The target is a cupin from Pseudomonadota: MSKSLASKSFTNPDVLKEPDKTHSASVDLGVATATKLVLQPGWKWSECVKPLVGGHSCQAAHVGVVIQGSMTVAHDDGSEITVHAGDAYTFAPGHDGWVNGDIEFIGYEVTVSAKNFGAWSTANT

The starting antibody Fv, numbered sequentially along each chain: VH: QVQLVQSGAEVKKPGASVKVSCKASGYTFTKYGINWMRQAPGQGLEWMGWINPKNGGTKYADKFQGRVTFTLDTSISTAYMELSRLRSDDTAVYYCARTGDGGNELAYWGQGTLVTVSS VL: DVVMTQSPLSLPVTLGQPASISCRSSQSLEDLFGATTLHWYLQKPGQSPQLLIYKLSNRASGVPDRFSGSGSGTDFTLKISRVEAEDVGVYYCMQDLNLSATFGQGTKLEIK

Predicted complex (target, then binder):
């Protein structure tokens, strides 16, 4: 992490993970990790990912934006939302999700791991 | 069948550089990441970074940024680690390791390369 | 950086008795798929480290079933149900969240 400015292409990812119906391309930007998710029609976390990682439900926290398609997410607390292209979202731990319809879901997520990321980031200061 | 075979021990003076090789066999070299670690005598393991053999992408731990370089020769399935401006506290056994299937756990390790830095 | 803290650092154990090693992370270790990115390694005397447990609770190939991993949140445990002489060595936990890795300090298991 020696540069003040950085960019990377998701077509040349640092890490690629492709469980069933899943394309997850991650790039390391130093202060953050960015991931492009492309999920095929019929994708459901409990069917495509759960067999690999276990657990009752997905325990990851998600923050992202939808570029294409639609996804429905159901939380263990009984709540449910549907997100569409143009939306931003957060999913608290304890959920399942699935792609709606016959169009691929495309979304981007960013995970911040560095101190001093933005003036309002106090978790790592 | 998966094997990582590292180059032999090295003795260096402060200020020099060292380049350790890690030759892989028994799998498709470009399919898995190569991580580098070191272990000073009597100390714990320390992660130095990784290189992605598919595209040459690298990440270096902050402590080593600016002093370490990871490179590849894919024609001979070999990864390299070069550490520059050596100090006496760089004396350690250096390891390469390959990731596992579908994860970043360090599933296969090289035998280690002792690098001694002394006046 | 994610800090990994092991306890105890030294663990003398009687042959045939259980052993437990704790590892604590400075933050949750779930990746985007919900996998817990926490792994355990054993370094036997004079040897390279070897993978024991990956993704919290999965035993690596050839690892006896007396080894088990568990945990949640930031607290993780490696258990050996019955310690054998071949289990002597230093045990490390490791996380790999956010495309980087951090090891715990190590726990030296000895037969007393």
């Amino acid at each position: 992490m020696s540069k003040s400015l950085a960019s990377k292409s998701f077509t040349n990812p640092d890490v690629l993970k492709e469980p069933d119906k899943t394309h997850s391309a991650s790039v390391d930007l130093g202060v953050a990790t960015a991931t492009k998710l492309v999920l095929q029609p019929g994708w459901k976390w409990s069917e495509c990912v759960k067999p690999l990682v276990g657990g009752h439900s997905c325990q990851a926290a998600h923050v992202g934006v939808v570029i294409q398609g639609s996804m429905t997410v159901a939380h263990d607390d009984g709540s449910e939302i549907t997100v569409h292209a143009g939306d931003a979202y957060t999913f608290a731990p304890g959920h399942d999700g699935w792609v709606n319809g016959d169009i691929e879901f495309i979304g981007y997520e960013v995970t911040v791991s560095a101190k001093n990321f933005g003036a309002w980031s106090t978790a790592n200061t | 069948q998966v094997q990582l075979v590292q180059s032999g021990a090295e003795v260096k003076k402060p200020g020099a550089s060292v380049k350790v090789s890690c030759k892989a066999s028994g799998y498709t070299f470009t399919k898995y990441g190569i991580n580098w670690m070191r272990q000073a005598p009597g100390q714990g393991l320390e992660w130095m970074g990784w290189i992605n053999p598919k595209n040459g992408g690298t990440k270096y731990a902050d402590k080593f940024q600016g002093r370490v370089t990871f490179t590849l020769d894919t024609s001979i399935s070999t990864a390299y680690m070069e550490l520059s401006r050596l100090r006496s506290d760089d004396t350690a056994v250096y390891y390469c390791a390959r990731t596992g299937d579908g994860g970043n756990e360090l599933a296969y390790w090289g035998q280690g390369t002792l690098v001694t830095v002394s006046s | 950086d994610v800090v990994m803290t092991q306890s105890p650092l030294s663990l003398p154990v009687t042959l045939g008795q259980p052993a437990s090693i704790s590892c604590r992370s400075s933050q949750s270790l779930e990746d985007l798929f919900g996998a817990t990115t926490l792994h355990w390694y054993l370094q036997k005397p004079g040897q390279s480290p070897q993978l024991l447990i990956y993704k919290l609770s999965n035993r690596a190939s050839g690892v006896p079933d007396r080894f088990s991993g568990s945990g949640s949140g930031t607290d993780f445990t490696l258990k050996i149900s019955r310690v054998e002489a071949e289990d002597v060595g230093v045990y490390y936990c490791m996380q790999d969240l956010n495309l980087s890795a951090t090891f715990g300090q190590g726990t030296k298991l000895e037969i007393k």

All structures here are predicted, and every verdict on binding is computed from them rather than measured.

## Trial 1: H:N55D

The H:N55D variant is predicted to be a weaker binder than the starting design, which remains the current lead. (H: and L: mark the binder's heavy and light chains; unprefixed residues are the target's.) In CDR-H2, H:Asn55 rests against Asn12 and hydrogen-bonds to it and to the Pro13 backbone. Aspartate is similar in shape, but its side chain cannot donate a hydrogen bond, which may be why the variant has no reliable pose.

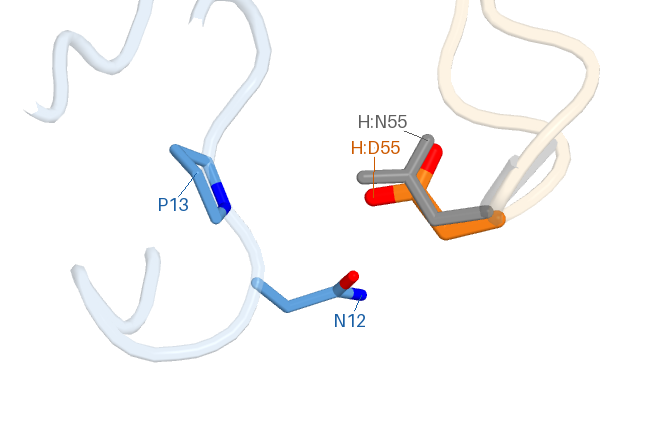
H:N55D laid onto the earlier design's pose, with the old side chain gray, the new one orange, and target residues Asn12 and Pro13 blue. The close-ups each come from a single predicted structure, whose polar contacts are dashed; the description keeps to bonds found in a majority of the models.

## Trial 2: L:L32I

Built from the current lead, the L:L32I variant is modelled as the stronger binder, and the mutation is kept. In CDR-L1, L:Leu32 lies against Thr35 and His62. Isoleucine retains the Thr35 contact and a backbone hydrogen bond to His62, but trades packing with His62 for Leu37 and Glu109. Since the two side chains are isomers, the gain probably comes from shape.

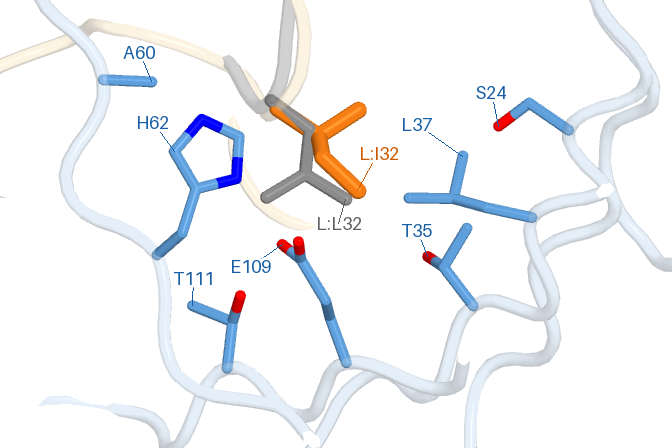
L:L32I with target residues Thr35, Leu37, His62 and Glu109.

## Trial 3: L:A35M

The L:A35M variant is expected to bind far less tightly than the current lead. L:Ala35, in CDR-L1, sets its methyl group against Val53 on a target helix. With methionine, the binder cannot be placed with confidence, suggesting too little room for a long side chain.

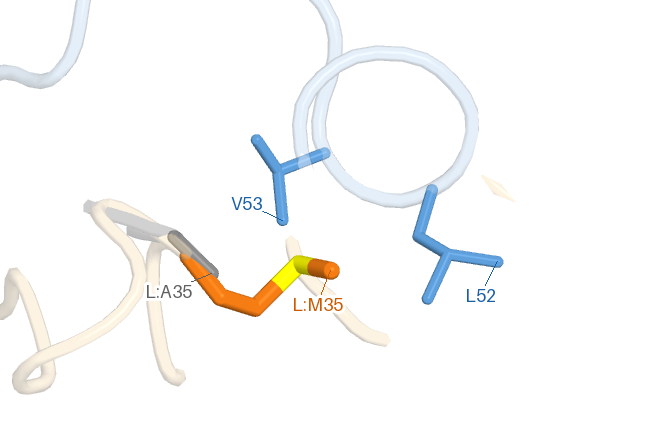
L:A35M with target residues Leu52 and Val53.

## Trial 4: H:G102F

For H:G102F, the prediction is improved binding, and this variant becomes the current lead. H:Gly102, in CDR-H3, only grazes Lys17. Phenylalanine lies against Lys17, Pro19, Leu52 and Val53, and its backbone hydrogen-bonds to Lys17.

Nearby, H:Asn104 gains a hydrogen bond to Lys17, while L:Asp31 loses its salt bridge to that lysine and L:Phe33 loses contact with Thr22. Covering a largely nonpolar patch with a ring plausibly outweighs these losses.

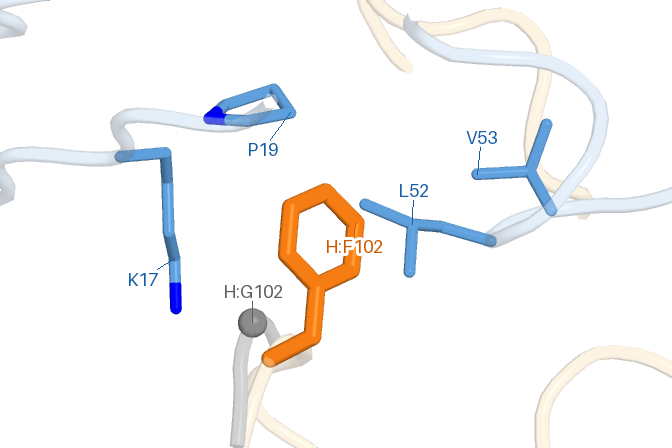
H:G102F with target residues Lys17, Pro19, Leu52 and Val53.

## Trial 5: L:I32W

The L:I32W variant is computed to be a weaker binder than the current lead. L:Ile32 touches Thr35, Leu37 and Glu109. Tryptophan leaves Thr35, spreads across Thr22, Leu37, Leu39, Trp43 and His62, and hydrogen-bonds to His62 and Glu109. These broader contacts do not explain the decline, although fitting so large a ring may introduce strain.

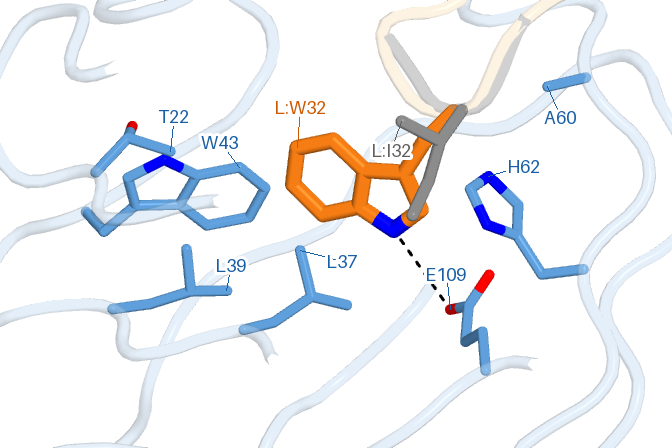
L:I32W with target residues Thr22, Leu37, Leu39, Trp43, His62 and Glu109.

## Trial 6: L:L99F

Made from the current lead, the L:L99F variant is the weaker binder in the prediction. L:Leu99, in CDR-L3, sits against Val15, Asp28 and Thr33. Phenylalanine keeps these and adds Asp14, Ser26 and Val27, while L:Lys55 gains contact with Val53. However, packing is lost between H:Trp50 and Asp14 and between H:Lys59 and Asp28. The ring seems to win its contacts at the heavy chain's expense.

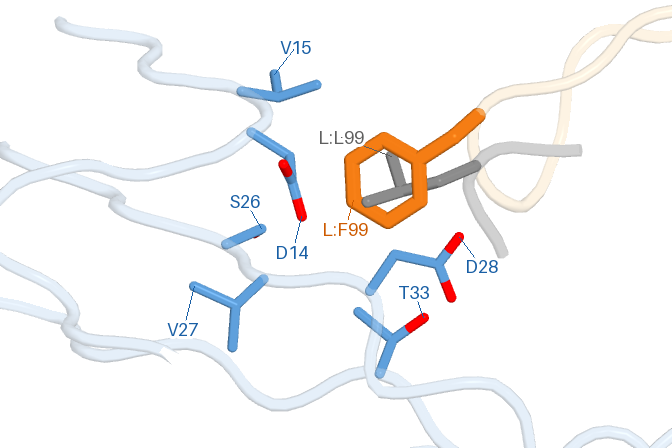
L:L99F with target residues Asp14, Val15, Ser26, Val27, Asp28 and Thr33.

## Trial 7: H:G57D

The H:G57D variant is predicted to bind much less tightly than the current lead. H:Gly57, in CDR-H2, just brushes Asp14. Aspartate forms a salt bridge with Lys8 but also brings its negative charge close to Asp14. Repulsion from a residue that the heavy chain holds probably costs more than the bridge returns.

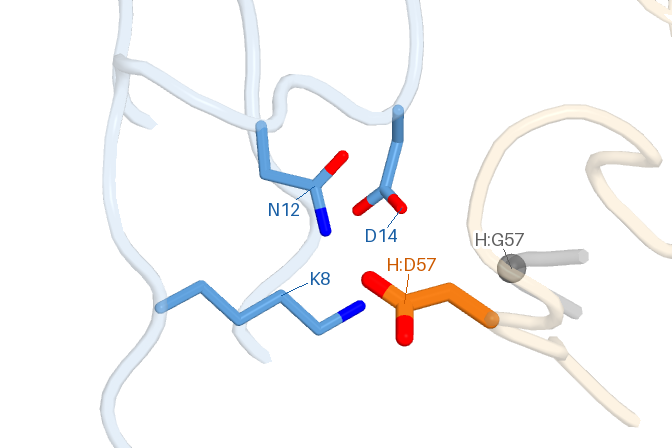
H:G57D with target residues Lys8, Asn12 and Asp14.

## Trial 8: L:I32D

The computed result for L:I32D is far poorer binding than the current lead's. Isoleucine's packing against Thr35, Leu37 and Glu109 gives way to an uncertain pose. Aspartate offers little nonpolar surface, and its charge would probably be partly buried near the acidic Glu109.

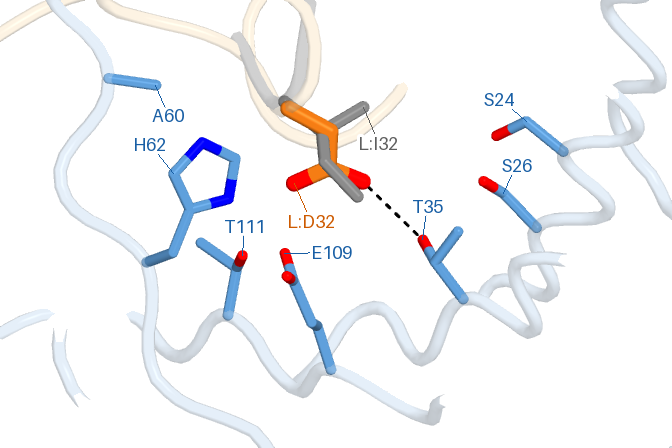
L:I32D with target residues Thr35, His62 and Glu109.

## Trial 9: L:I32L

The L:I32L variant is modelled as a weaker binder than the current lead. The restored leucine touches Thr35 and makes a backbone hydrogen bond to His62, but lacks isoleucine's contacts with Leu37 and Glu109. This agrees with trial 2. Taken with tryptophan and aspartate, it suggests that the site prefers a compact nonpolar side chain branched close to the backbone.

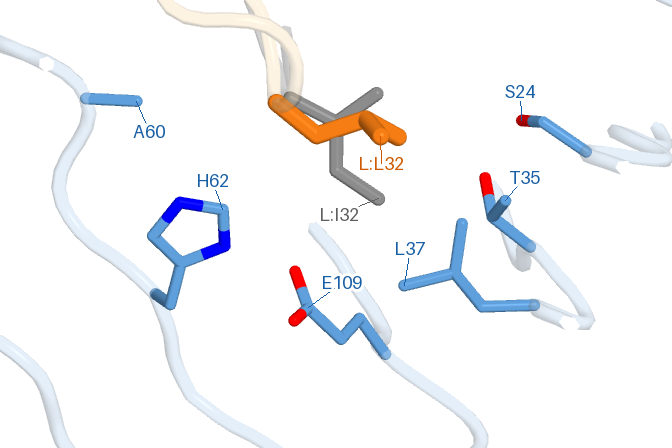
L:I32L with target residues Thr35, Leu37, His62 and Glu109.

## Trial 10: L:S28M + L:F33P

Derived from the current lead, the L:S28M + L:F33P variant is expected to be much the weaker binder. Both positions lie in CDR-L1. L:Ser28 has no consistent target contact, whereas L:Phe33 nestles among Lys17, Pro19, Ser24 and Val49 and hydrogen-bonds through its backbone to Trp45.

No dependable pose emerges for the variant. Proline removes the aromatic ring and constrains the backbone, making it a plausible cause, but neither mutation is tested alone.

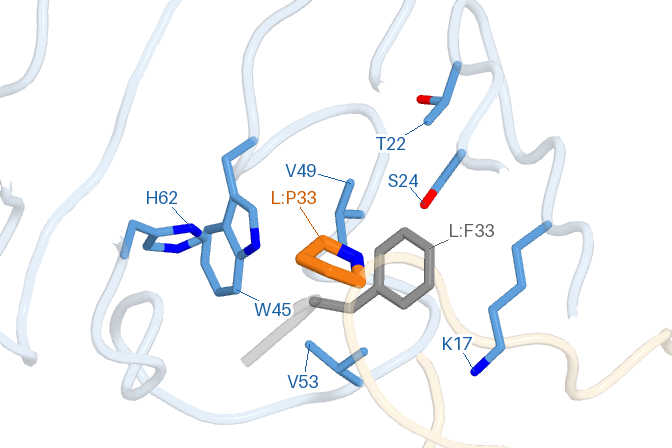
L:F33P with target residues Lys17, Ser24, Trp45 and Val49.

## Trial 11: H:G33H + L:E30I

The H:G33H + L:E30I variant is computed to bind more tightly than the current lead, and both mutations are carried forward. H:Gly33, in CDR-H1, makes no lasting target contact, while histidine reaches the Asp14 backbone with a hydrogen bond. In CDR-L1, L:Ile30 rests on Gln59 and Ala60, as the glutamate does before the change. The gain could come from the new hydrogen bond, from making that light-chain contact nonpolar, or from both.

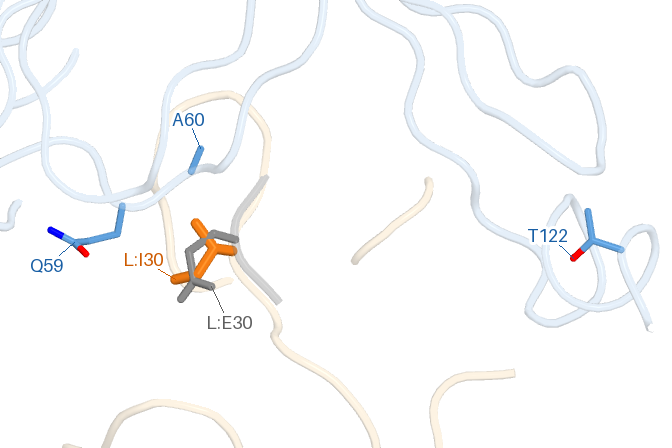
L:E30I with target residues Gln59, Ala60 and Thr122.

## Trial 12: L:G34I

For L:G34I, the prediction is much poorer binding than the current lead's. L:Gly34, in CDR-L1, skims Val53, Cys58, Gln59 and Ala60, and isoleucine leaves the pose unresolved. Glycine may be needed because space is tight, or because the loop takes a shape that other residues adopt poorly.

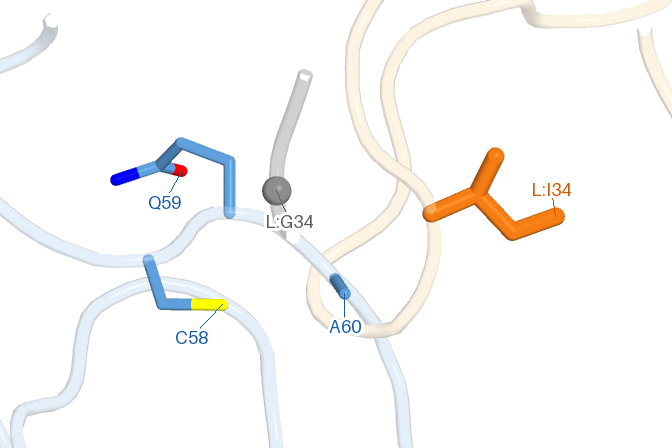
L:G34I laid onto the earlier design's pose, with target residues Cys58, Gln59 and Ala60.

## Trial 13: L:K55F

The L:K55F variant is about the same as the current lead in predicted binding, and it is not kept. L:Lys55, in CDR-L2, makes only glancing contact with Leu52. Phenylalanine is similarly marginal against Leu52 and Val53, although H:Phe102 regains a Val53 contact that has lapsed in the current lead. The position appears too peripheral for this exchange to matter.

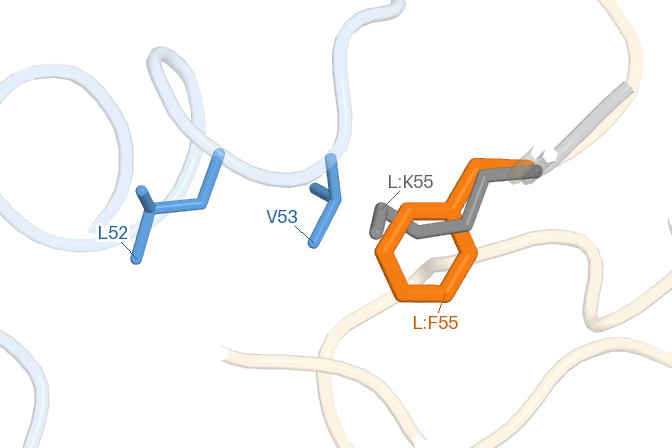
L:K55F with target residues Leu52 and Val53.

## Trial 14: L:G34Y + L:L99K

Built on the current lead, the L:G34Y + L:L99K variant is modelled as by far the weaker binder. In the current lead, L:Gly34 lightly touches Val53, Cys58, Gln59 and Ala60, and L:Leu99 lies against Val15 and Asp28. The variant cannot be reliably positioned. Tyrosine may disturb CDR-L1, as suspected for isoleucine in trial 12, and lysine may bring a charge against Val15, but their effects cannot be separated.

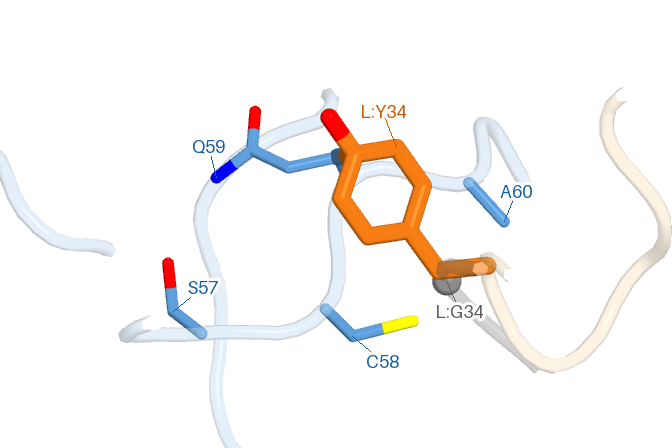
L:G34Y with target residues Ser57, Cys58, Gln59 and Ala60.

## What this target wants from a binder

The best design overall comes from trial 11 and carries H:G33H + H:G102F + L:E30I + L:L32I. It has a confidently modelled interface and is predicted to bind far better than the start.

Its sequence is: VH: QVQLVQSGAEVKKPGASVKVSCKASGYTFTKYHINWMRQAPGQGLEWMGWINPKNGGTKYADKFQGRVTFTLDTSISTAYMELSRLRSDDTAVYYCARTGDFGNELAYWGQGTLVTVSS VL: DVVMTQSPLSLPVTLGQPASISCRSSQSLIDIFGATTLHWYLQKPGQSPQLLIYKLSNRASGVPDRFSGSGSGTDFTLKISRVEAEDVGVYYCMQDLNLSATFGQGTKLEIK

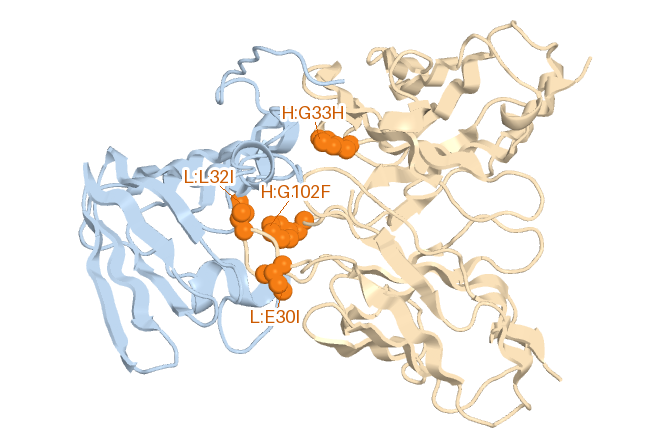
The whole final complex, with the target pale blue, the binder pale orange, and side chains that differ from the start as orange spheres.

On the heavy chain, the predictions favor hydrogen-bond donors facing the target from Asn12 to Asp14: H:Asn52, H:Asn55 and possibly H:His33, whose benefit is seen only together with L:Ile30. H:Trp50 covers Asp14, and H:Lys59 supplies a positive partner for Asp28. In CDR-H3, they favor the aromatic H:Phe102 over Pro19 and Leu52, with its backbone and H:Asn104 hydrogen-bonding to Lys17.

On the light chain, the predictions favor nonpolar side chains of closely matched size: L:Ile32 on Thr35, L:Phe33 among Lys17, Pro19, Ser24 and Val49, L:Ala35 against Val53, and L:Leu99 on Val15 and Asp28. The contacts of L:Ile32 with Leu37 and Glu109 are absent from the final model, so they may not fully explain its advantage. L:Ile30 on Gln59 and Ala60 and L:Asn98 on Ser113 complete the interface.

The predictions disfavor aspartate in place of H:Asn55, H:Gly57 or L:Ile32, added bulk at L:Ile32, L:Gly34, L:Ala35 or L:Leu99, and probably proline in place of L:Phe33. They favor a larger side chain where there appears to be open surface to cover, as beside CDR-H3, and small residues where CDR-L1 already runs close to the target.